Substitutions in a minibinder against a fern chalcone-flavonone isomerase family protein

Target, a chalcone-flavonone isomerase family protein from Polypodiidae: MASLDQQERVHDFEALEVEGVPFAPSIVAPGSSKALVLGGAGDRGLEINGNYIKFTAIGIYVEEGVIPHLSPKLSGKTVEELCDKELLFEELLSAPFEKFVRVVFLVPLSGPQYSEKVLERIGVQALYTELQDEHKQQFLEIFKAESFPPRSSVLLSFSKEGLKVAFTKGNDIPEKPVAVIEDETFGEAVLATIIWKEGVSPAAKVSLAERLSKYF

Starting minibinder, 91 residues: GIEERIAELEAKMAAVEEEAKPVIARFMKIYNKMKKLEALGDDSKKIQDELEKTKAKLVLAKIKVFIVDMEEDIIDLKIKKAEAELAAARQ

Predicted structure:
């Protein structure tokens, strides 16, 4: 007999808080109709003489369907194995599911300061060698007039449609992106700056491995 | 070859670190001054104005450190890739 306690979700992901920034357990990304779950969250910072300076807080959201997609290859692996050999992140980066990243600035930056460094890292990583200059210029243009005071966010959505970008000054997620770069590979290149080898937040990657691997 | 490429990247990293040192040192001075002011416990307007000015300098210092950290991360990535290429070539 069907129980009134039957769950609609296969997995139960809890909210996280990073440096006073709340990351909700589920969101709908700008321009999407799919609910995504909080796969992981972490900070980016630097230690100077025993003082840890926090630059950003990063939340990474995925479709729940990615979990059974990854399980056949990744079941039985430790968090260390998933992180140290990029096993989880290689599979996650290429998986045909929506992902969403919220980058919260704890130290202010201008749009150009952020976007120029993202493109520079993409070039150094060289994971994607045939990116079009038009898409790089579109990316820079999206950020050209932006500024990011403390607690404001860049919102990055990744799908078959490419990269959707939005901004918020608070914790809300807008319904619509401010721009779309219609190239899936360019979107993957941006996502790789966060979740690939030497990604900008090791803590976020560990969080992803811990939270997703519970269900492999 | 590969060894010259690694040396070139290491030189770029050292140059970025040398440019960052005065920014980091200034940041540490600003940060320590703020901790001393907080420890004094004074709530006079003069002290509050000094804290606000010190916080503004700290925020500027944090921005400069963040920019250097982003540059340093990219140089570190270049070095790690070059070291991996060198290790593969030696096999």
């Amino acid at each position: 007999m069907a129980s009134l306690d039957q769950q609609e979700r296969v997995h139960d992901f809890e909210a996280l808080e990073v440096e006073g920034v709340p990351f909700a357990p589920s969101i709908v990304a700008p321009g999407s109709s799919k609910a995504l779950v909080l796969g992981g969250a972490g900070d980016r910072g630097l230690e100077i003489n025993g003082n840890y300076i926090k630059f950003t807080a990063i939340g990474i959201y995925v479709e729940e369907g990615v979990i059974p997609h990854l399980s056949p290859k990744l079941s039985g692996k430790t968090v260390e194995e998933l992180c140290d050999k990029e096993l989880l992140f290689e599979e996650l980066l290429s998986a045909p599911f929506e992902k969403f990243v919220r980058v919260v600035f704890l130290v202010p930056l201008s749009g150009p300061q952020y976007s120029e460094k993202v493109l520079e890292r993409i070039g150094v990583q060289a994971l994607y060698t045939e990116l079009q200059d038009e898409h790089k210029q579109q990316f820079l243009e999206i950020f050209k007039a932006e500024s990011f005071p403390p607690r404001s966010s860049v919102l990055l959505s990744f799908s078959k449609e490419g990269l959707k970008v939005a901004f918020t000054k608070g914790n809300d997620i807008p319904e619509k992106p401010v721009a779309v770069i219609e190239d899936e590979t360019f979107g993957e290149a941006v996502l790789a700056t966060i979740i690939w080898k030497e990604g900008v937040s090791p803590a976020a990657k560990v969080s992803l491995a811990e939270r997703l691997s519970k269900y492999f | 070859g590969i060894e010259e490429r690694i040396a070139e990247l290491e030189a770029k990293m050292a140059a970025v670190e040398e440019e960052a040192k005065p920014v980091i040192a200034r940041f540490m001075k600003i940060y320590n001054k703020m901790k001393k002011l907080e420890a004094l416990g004074d709530d006079s307007k003069k002290i509050q104005d000094e804290l606000e000015k010190t916080k503004a300098k700290l925020v500027l210092a944090k921005i400069k450190v963040f920019i250097v950290d982003m540059e340093e991360d990219i140089i570190d990535l270049k070095i790690k890739k070059a070291e991996a290429e060198l290790a593969a070539a030696r096999q």

The target site combined a hydrophobic patch on strands and loops (L46, I48, I53, F55, V107, P108, L109) with a charged region (R44, K117, E120, R121, E198) beside V124. The binder lay across both, mainly through its second helix. All structures and binding outcomes described here came from computation, and none was measured.

Each candidate carried substitutions in the baseline, the best binder up to that point.

(1) V65Y+F66K+K78V changed V65, which touched target I48 and F55; F66, which contacted target R44, F55, T56, V107 and L109; and K78, which met target V124. Predicted binding was greatly reduced, and no reliable bound arrangement emerged. Burying lysine among hydrophobic groups near an arginine was a plausible cause, though it was not isolated.

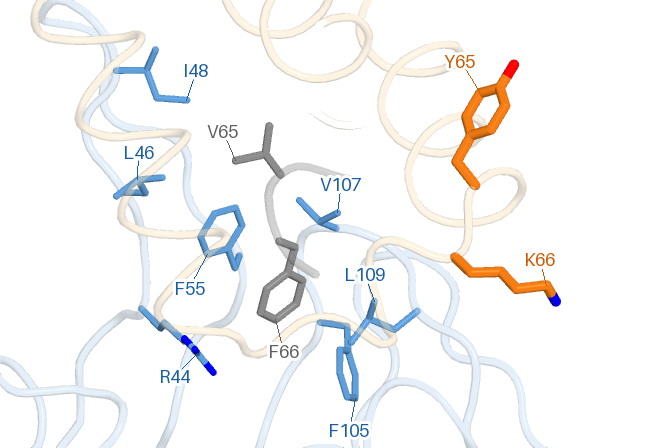
F66K and V65Y laid onto the baseline pose near target R44, I48, F55 and V107, with old side chains gray, new ones orange and target residues blue. These views use one predicted model apiece and draw its polar contacts as dashes; the description keeps to bonds found in a majority of the models.

(2) I63V+D69H+I74W replaced I63, against target V107 and P108; D69, salt-bridged to target R44 beside F55; and I74, against target E120, R121 and V124. The candidate ranked better and became the baseline. V63 kept target P108, H69 met L46 and F55, and W74 kept E120 and V124. Removing a carboxylate from the hydrophobic patch may have outweighed the lost salt bridge.

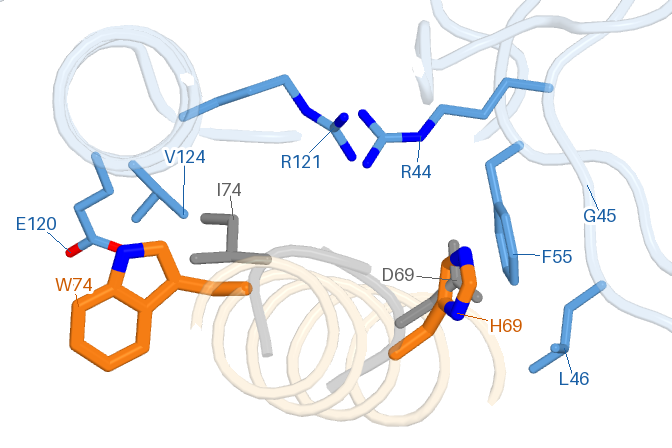
I74W and D69H with target R44, L46, F55, E120, R121 and V124.

(3) M28Q+F66Y+E71Y altered M28, a first-helix contact with target I48; the central F66; and E71, which paired with target K117 but lay near E120. The combination was computed to be strongly unfavorable, and the binder could not be placed reliably. No contacts were available to single out a cause.

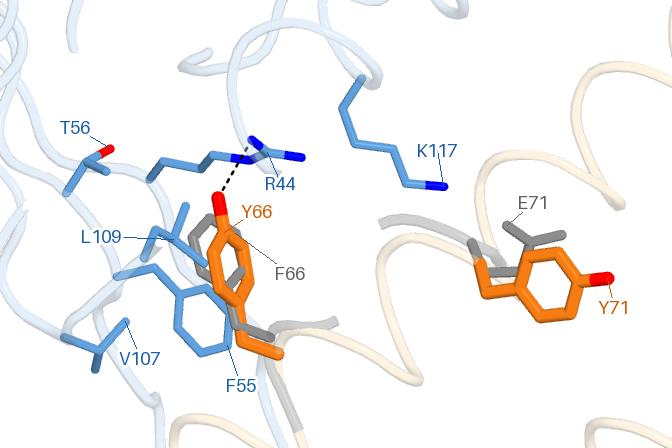
F66Y and E71Y with target R44, F55, V107, L109 and K117.

(4) H69I+K80D changed H69, against target L46 and F55, and K80, salt-bridged to target E198. This candidate ranked far worse. I69 kept the same partners, but D80 faced target E198 with a like charge, and binder D73 lost its bridge to target R44. The charge reversal was the likelier cause.

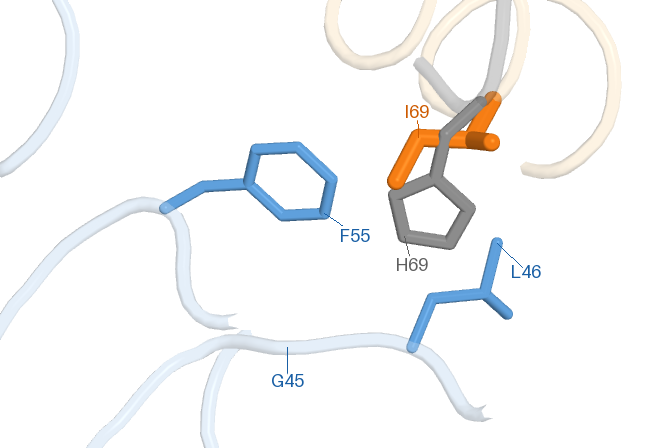
H69I with target G45, L46 and F55.

(5) F27R+K78R put arginines in place of F27, which rested on target I48 and I53, and K78, beside target V124. Predicted binding was sharply reduced, with no dependable pose. Exchanging an aromatic ring for a charge against two isoleucines probably cost more than the conservative change at 78.

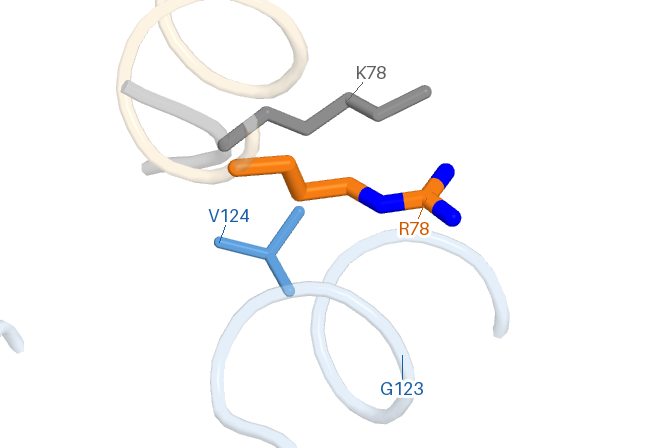
K78R with target G123 and V124.

(6) I67N replaced an isoleucine that only grazed target Q113. It ranked far worse. N67 remained just as peripheral, while binder F66 lost contact with target T56. These small changes hardly explained the size of the effect; asparagine's low helix propensity may have contributed.

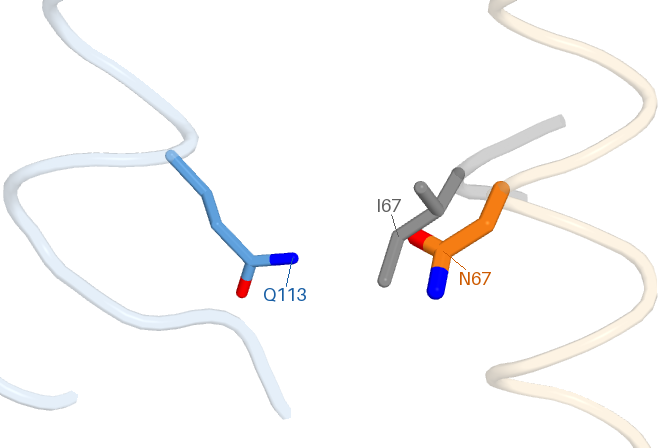
I67N with target Q113.

(7) H69V+W74I changed H69, on target L46 and F55, and reverted W74, on target E120 and V124. Predicted binding was improved, and both substitutions were carried forward. V69 kept the histidine's partners and I74 met target E120 and R121. Binder K81 gained a hydrogen bond to the target Q125 backbone, although binder D73 lost its bridge to R121. Valine plausibly suited the nonpolar patch, but either substitution could have supplied the gain.

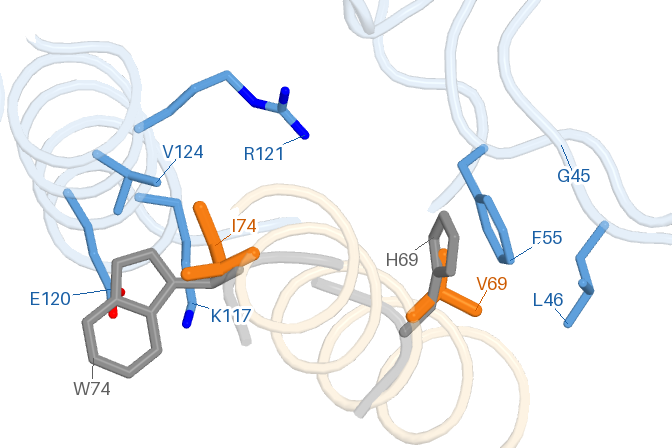
W74I and H69V with target L46, F55, E120, R121 and V124.

(8) V59F+I74M+K81T altered V59, against target P108; I74, against E120 and R121; and K81, bonded to the target Q125 backbone. The result was computed to be unfavorable. F59 added target P150, M74 kept its neighbors and salt bridges formed elsewhere, but T81 merely brushed target V124. Losing the backbone hydrogen bond may have outweighed the additions.

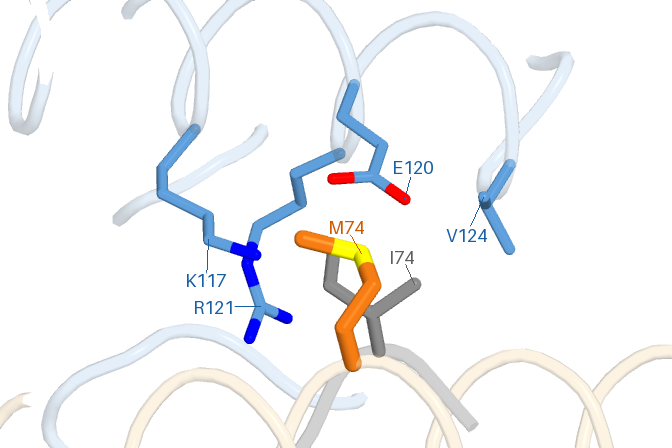
I74M with target K117, E120, R121 and V124.

(9) V63L+M70Q+I74K replaced V63, on target P108; M70, on target L109 and K117; and I74, on target E120 and R121. The candidate ranked worse. L63 added target V107, Q70 lost L109, and K74 bridged to E120 while approaching the positive K117. The new ion pair probably failed to repay that repulsion and the lost nonpolar contact.

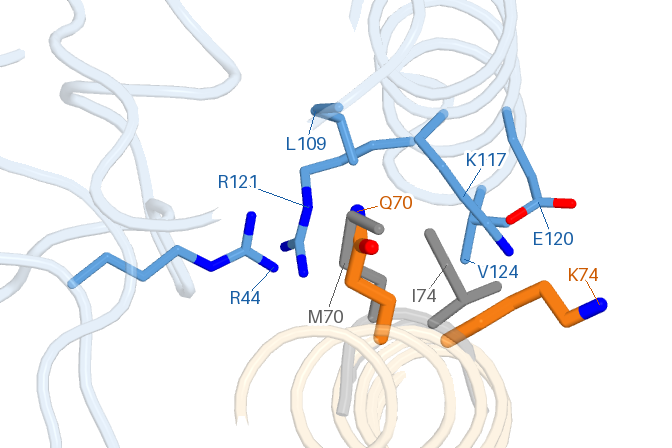
I74K and M70Q with target L109, K117, E120 and R121.

(10) V65S exchanged a valine lying against target F55. Predicted binding was greatly reduced. S65 still reached F55, but binder Y31 lost its packing against target N51, and binder K81 its backbone hydrogen bond. A small polar side chain likely covered the aromatic ring poorly.

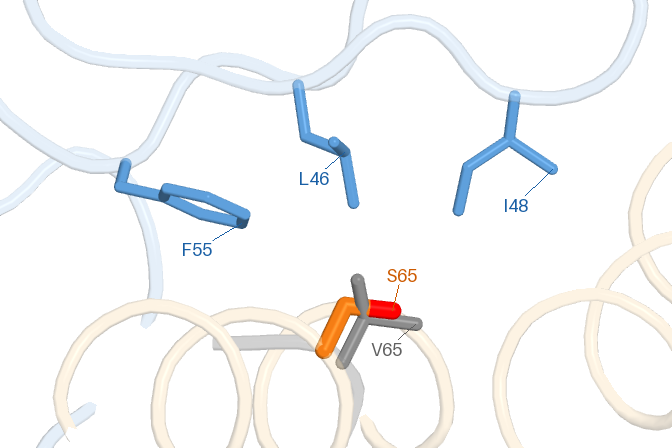
V65S with target L46, I48 and F55.

(11) V63G removed a side chain that touched target P108. The substitution was computed to be favorable and entered the baseline. G63 only skimmed target V107 and P108. Binder V59 moved from target P108 to P150, binder M28 and I67 gained target N49 and Q113 respectively, and binder F27 lost I48. Although glycine usually destabilizes helices, less bulk here may have let the binder settle better against the loop.

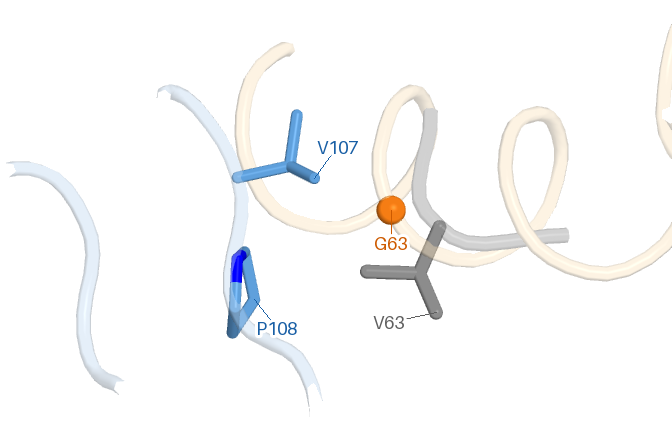
V63G with target V107 and P108.

(12) I67M+M70Q+I74R changed I67, now against target Q113; M70, against L109 and K117; and I74, against E120 and R121. It ranked far worse. M67 kept its partner, Q70 traded target L109 for R44, and R74 bridged to E120, while binder D73 lost its bridge to target R44. As in candidate 9, polar residues at both 70 and 74 seemed poor replacements for hydrophobic ones.

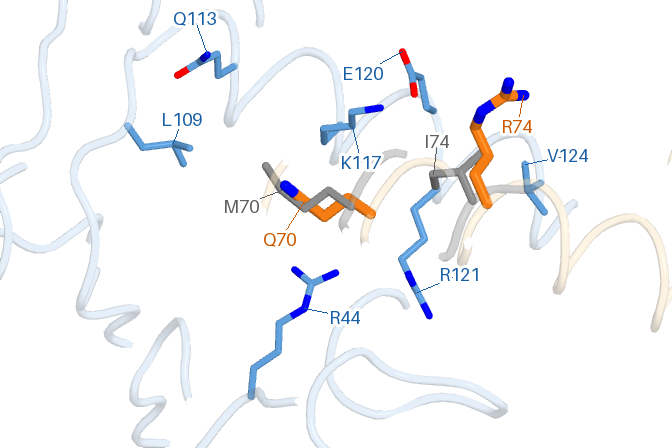
I74R and M70Q with target R44, L109, K117, E120 and V124.

(13) F66Y added a hydroxyl to the ring surrounded by target R44, F55, T56, V107 and L109. Predicted binding was essentially unchanged, so F66 stayed. Y66 kept all these contacts and hydrogen-bonded to R44, perhaps just repaying the cost of desolvating the hydroxyl. This suggested that M28Q or E71Y had hurt candidate 3, albeit on a different baseline.

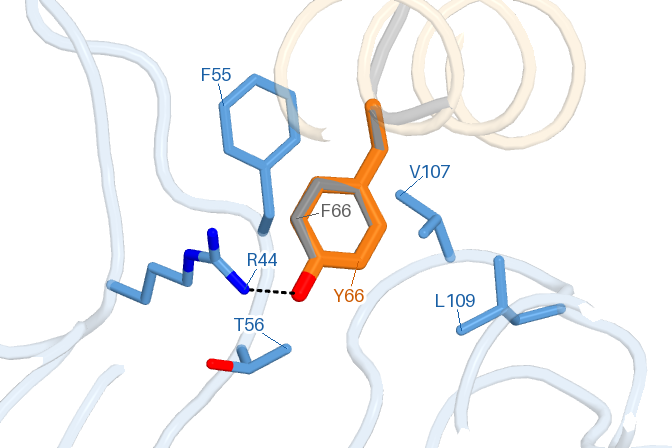
F66Y with target R44, F55, T56, V107 and L109.

(14) K78E reversed the charge of a residue touching target V124. The candidate ranked about the same and was not kept. E78 still met V124, although binder K81 no longer leaned on it. The contact at 78 probably depended on the side chain's carbon atoms more than its charge.

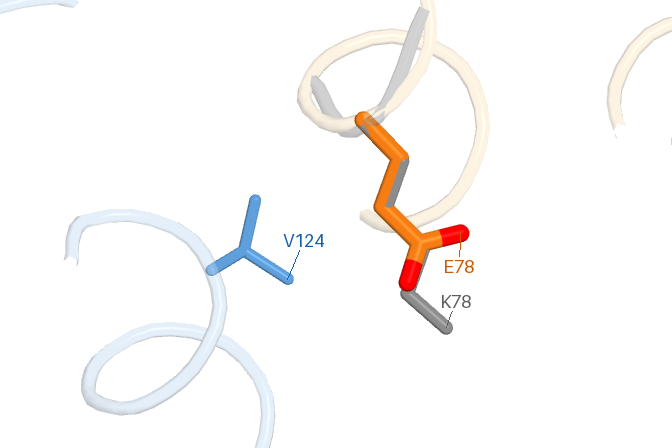
K78E with target V124.

(15) K62L+M70K+K80Q replaced K62, which lay along target I53, F55 and V107 and hydrogen-bonded to the K54 backbone; M70, on target L109 and K117; and K80, paired with target E198. Predicted binding was greatly reduced, and the binder adopted a different pose. L62 met target F55 and L109, K70 met E120, and Q80 had no stable partner. Losing polar anchors at both ends of the site plausibly contributed, as did the new charge at 70.

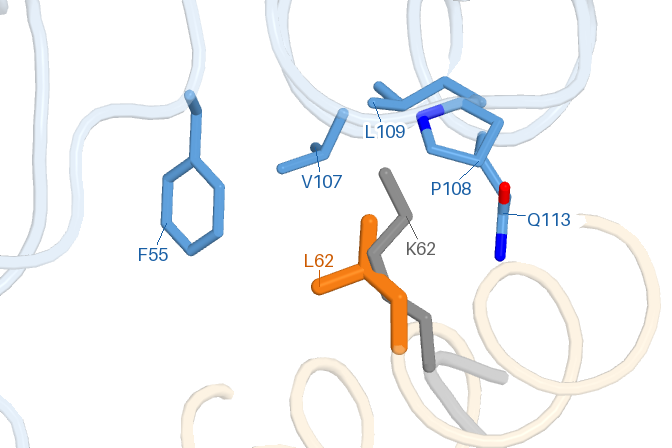
K62L, with the old binder laid onto the new pose, near target F55, V107 and L109.

(16) K62V+L77T shortened the same K62 and also L77, which contacted target R121, V124 and E198. The pair was computed to be strongly unfavorable. V62 retained only target V107 and T77 only V124, while the pose shifted and first-helix contacts rearranged. Both replacements probably lacked the necessary reach, and a valine side chain could not supply the hydrogen bond.

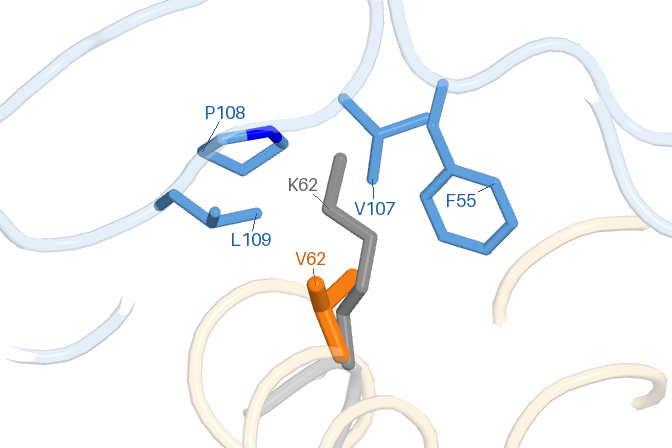
K62V, with the old binder laid onto the new pose, near target F55, V107 and P108.

(17) V59F+F66M+K80R changed V59, beside target P150; F66, in its central pocket; and K80, paired with target E198. The candidate ranked worse. F59 and R80 preserved their predecessors' contacts, whereas M66 kept target F55, V107 and L109 but lost R44 and T56. The missing ring was a likely cause, though V59F had also appeared in the unfavorable candidate 8.

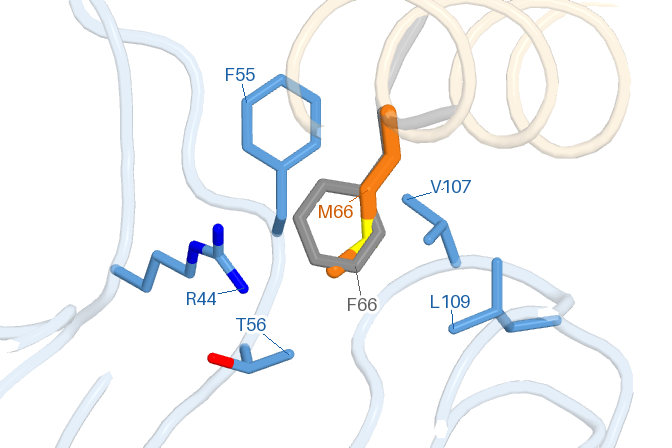
F66M with target R44, F55, T56, V107 and L109.

The best design overall was candidate 11, which differed from the start by I63G+D69V, ranked far better than it and had a confidently predicted interface: GIEERIAELEAKMAAVEEEAKPVIARFMKIYNKMKKLEALGDDSKKIQDELEKTKAKLVLAKGKVFIVVMEEDIIDLKIKKAEAELAAARQ

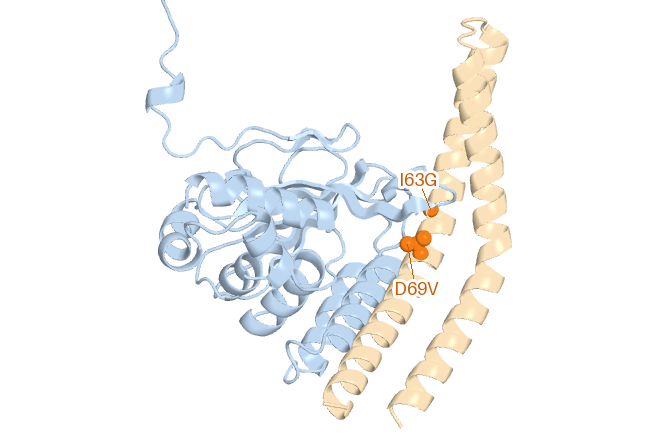
The final complex, with the target pale blue, the binder pale orange and the side chains that differ from the start as orange spheres.

The predictions favored a second helix that covered the hydrophobic patch around target F55, using an aromatic ring at binder position 66 (phenylalanine or tyrosine) and valines at 65 and 69, with minimal bulk at 63 opposite target V107 and P108. Hydrophobic I67, M70, I74 and L77 extended that binder face, while first-helix F27, M28 and Y31 covered the target from I48 to I53. The favored polar anchors were binder K62 and K81 to the target backbone, D73 to target R44 and R121, and K80 to target E198. Position 78 tolerated either charge.

The clearest changes to avoid were the small polar residues at binder positions 65 and 67, each tested alone. With less certainty, because they came in combinations, the predictions also disfavored a positive charge at 27 or 66, an acid at 80, polar residues at 70 and 74, and shorter side chains at 62, 77 and 81.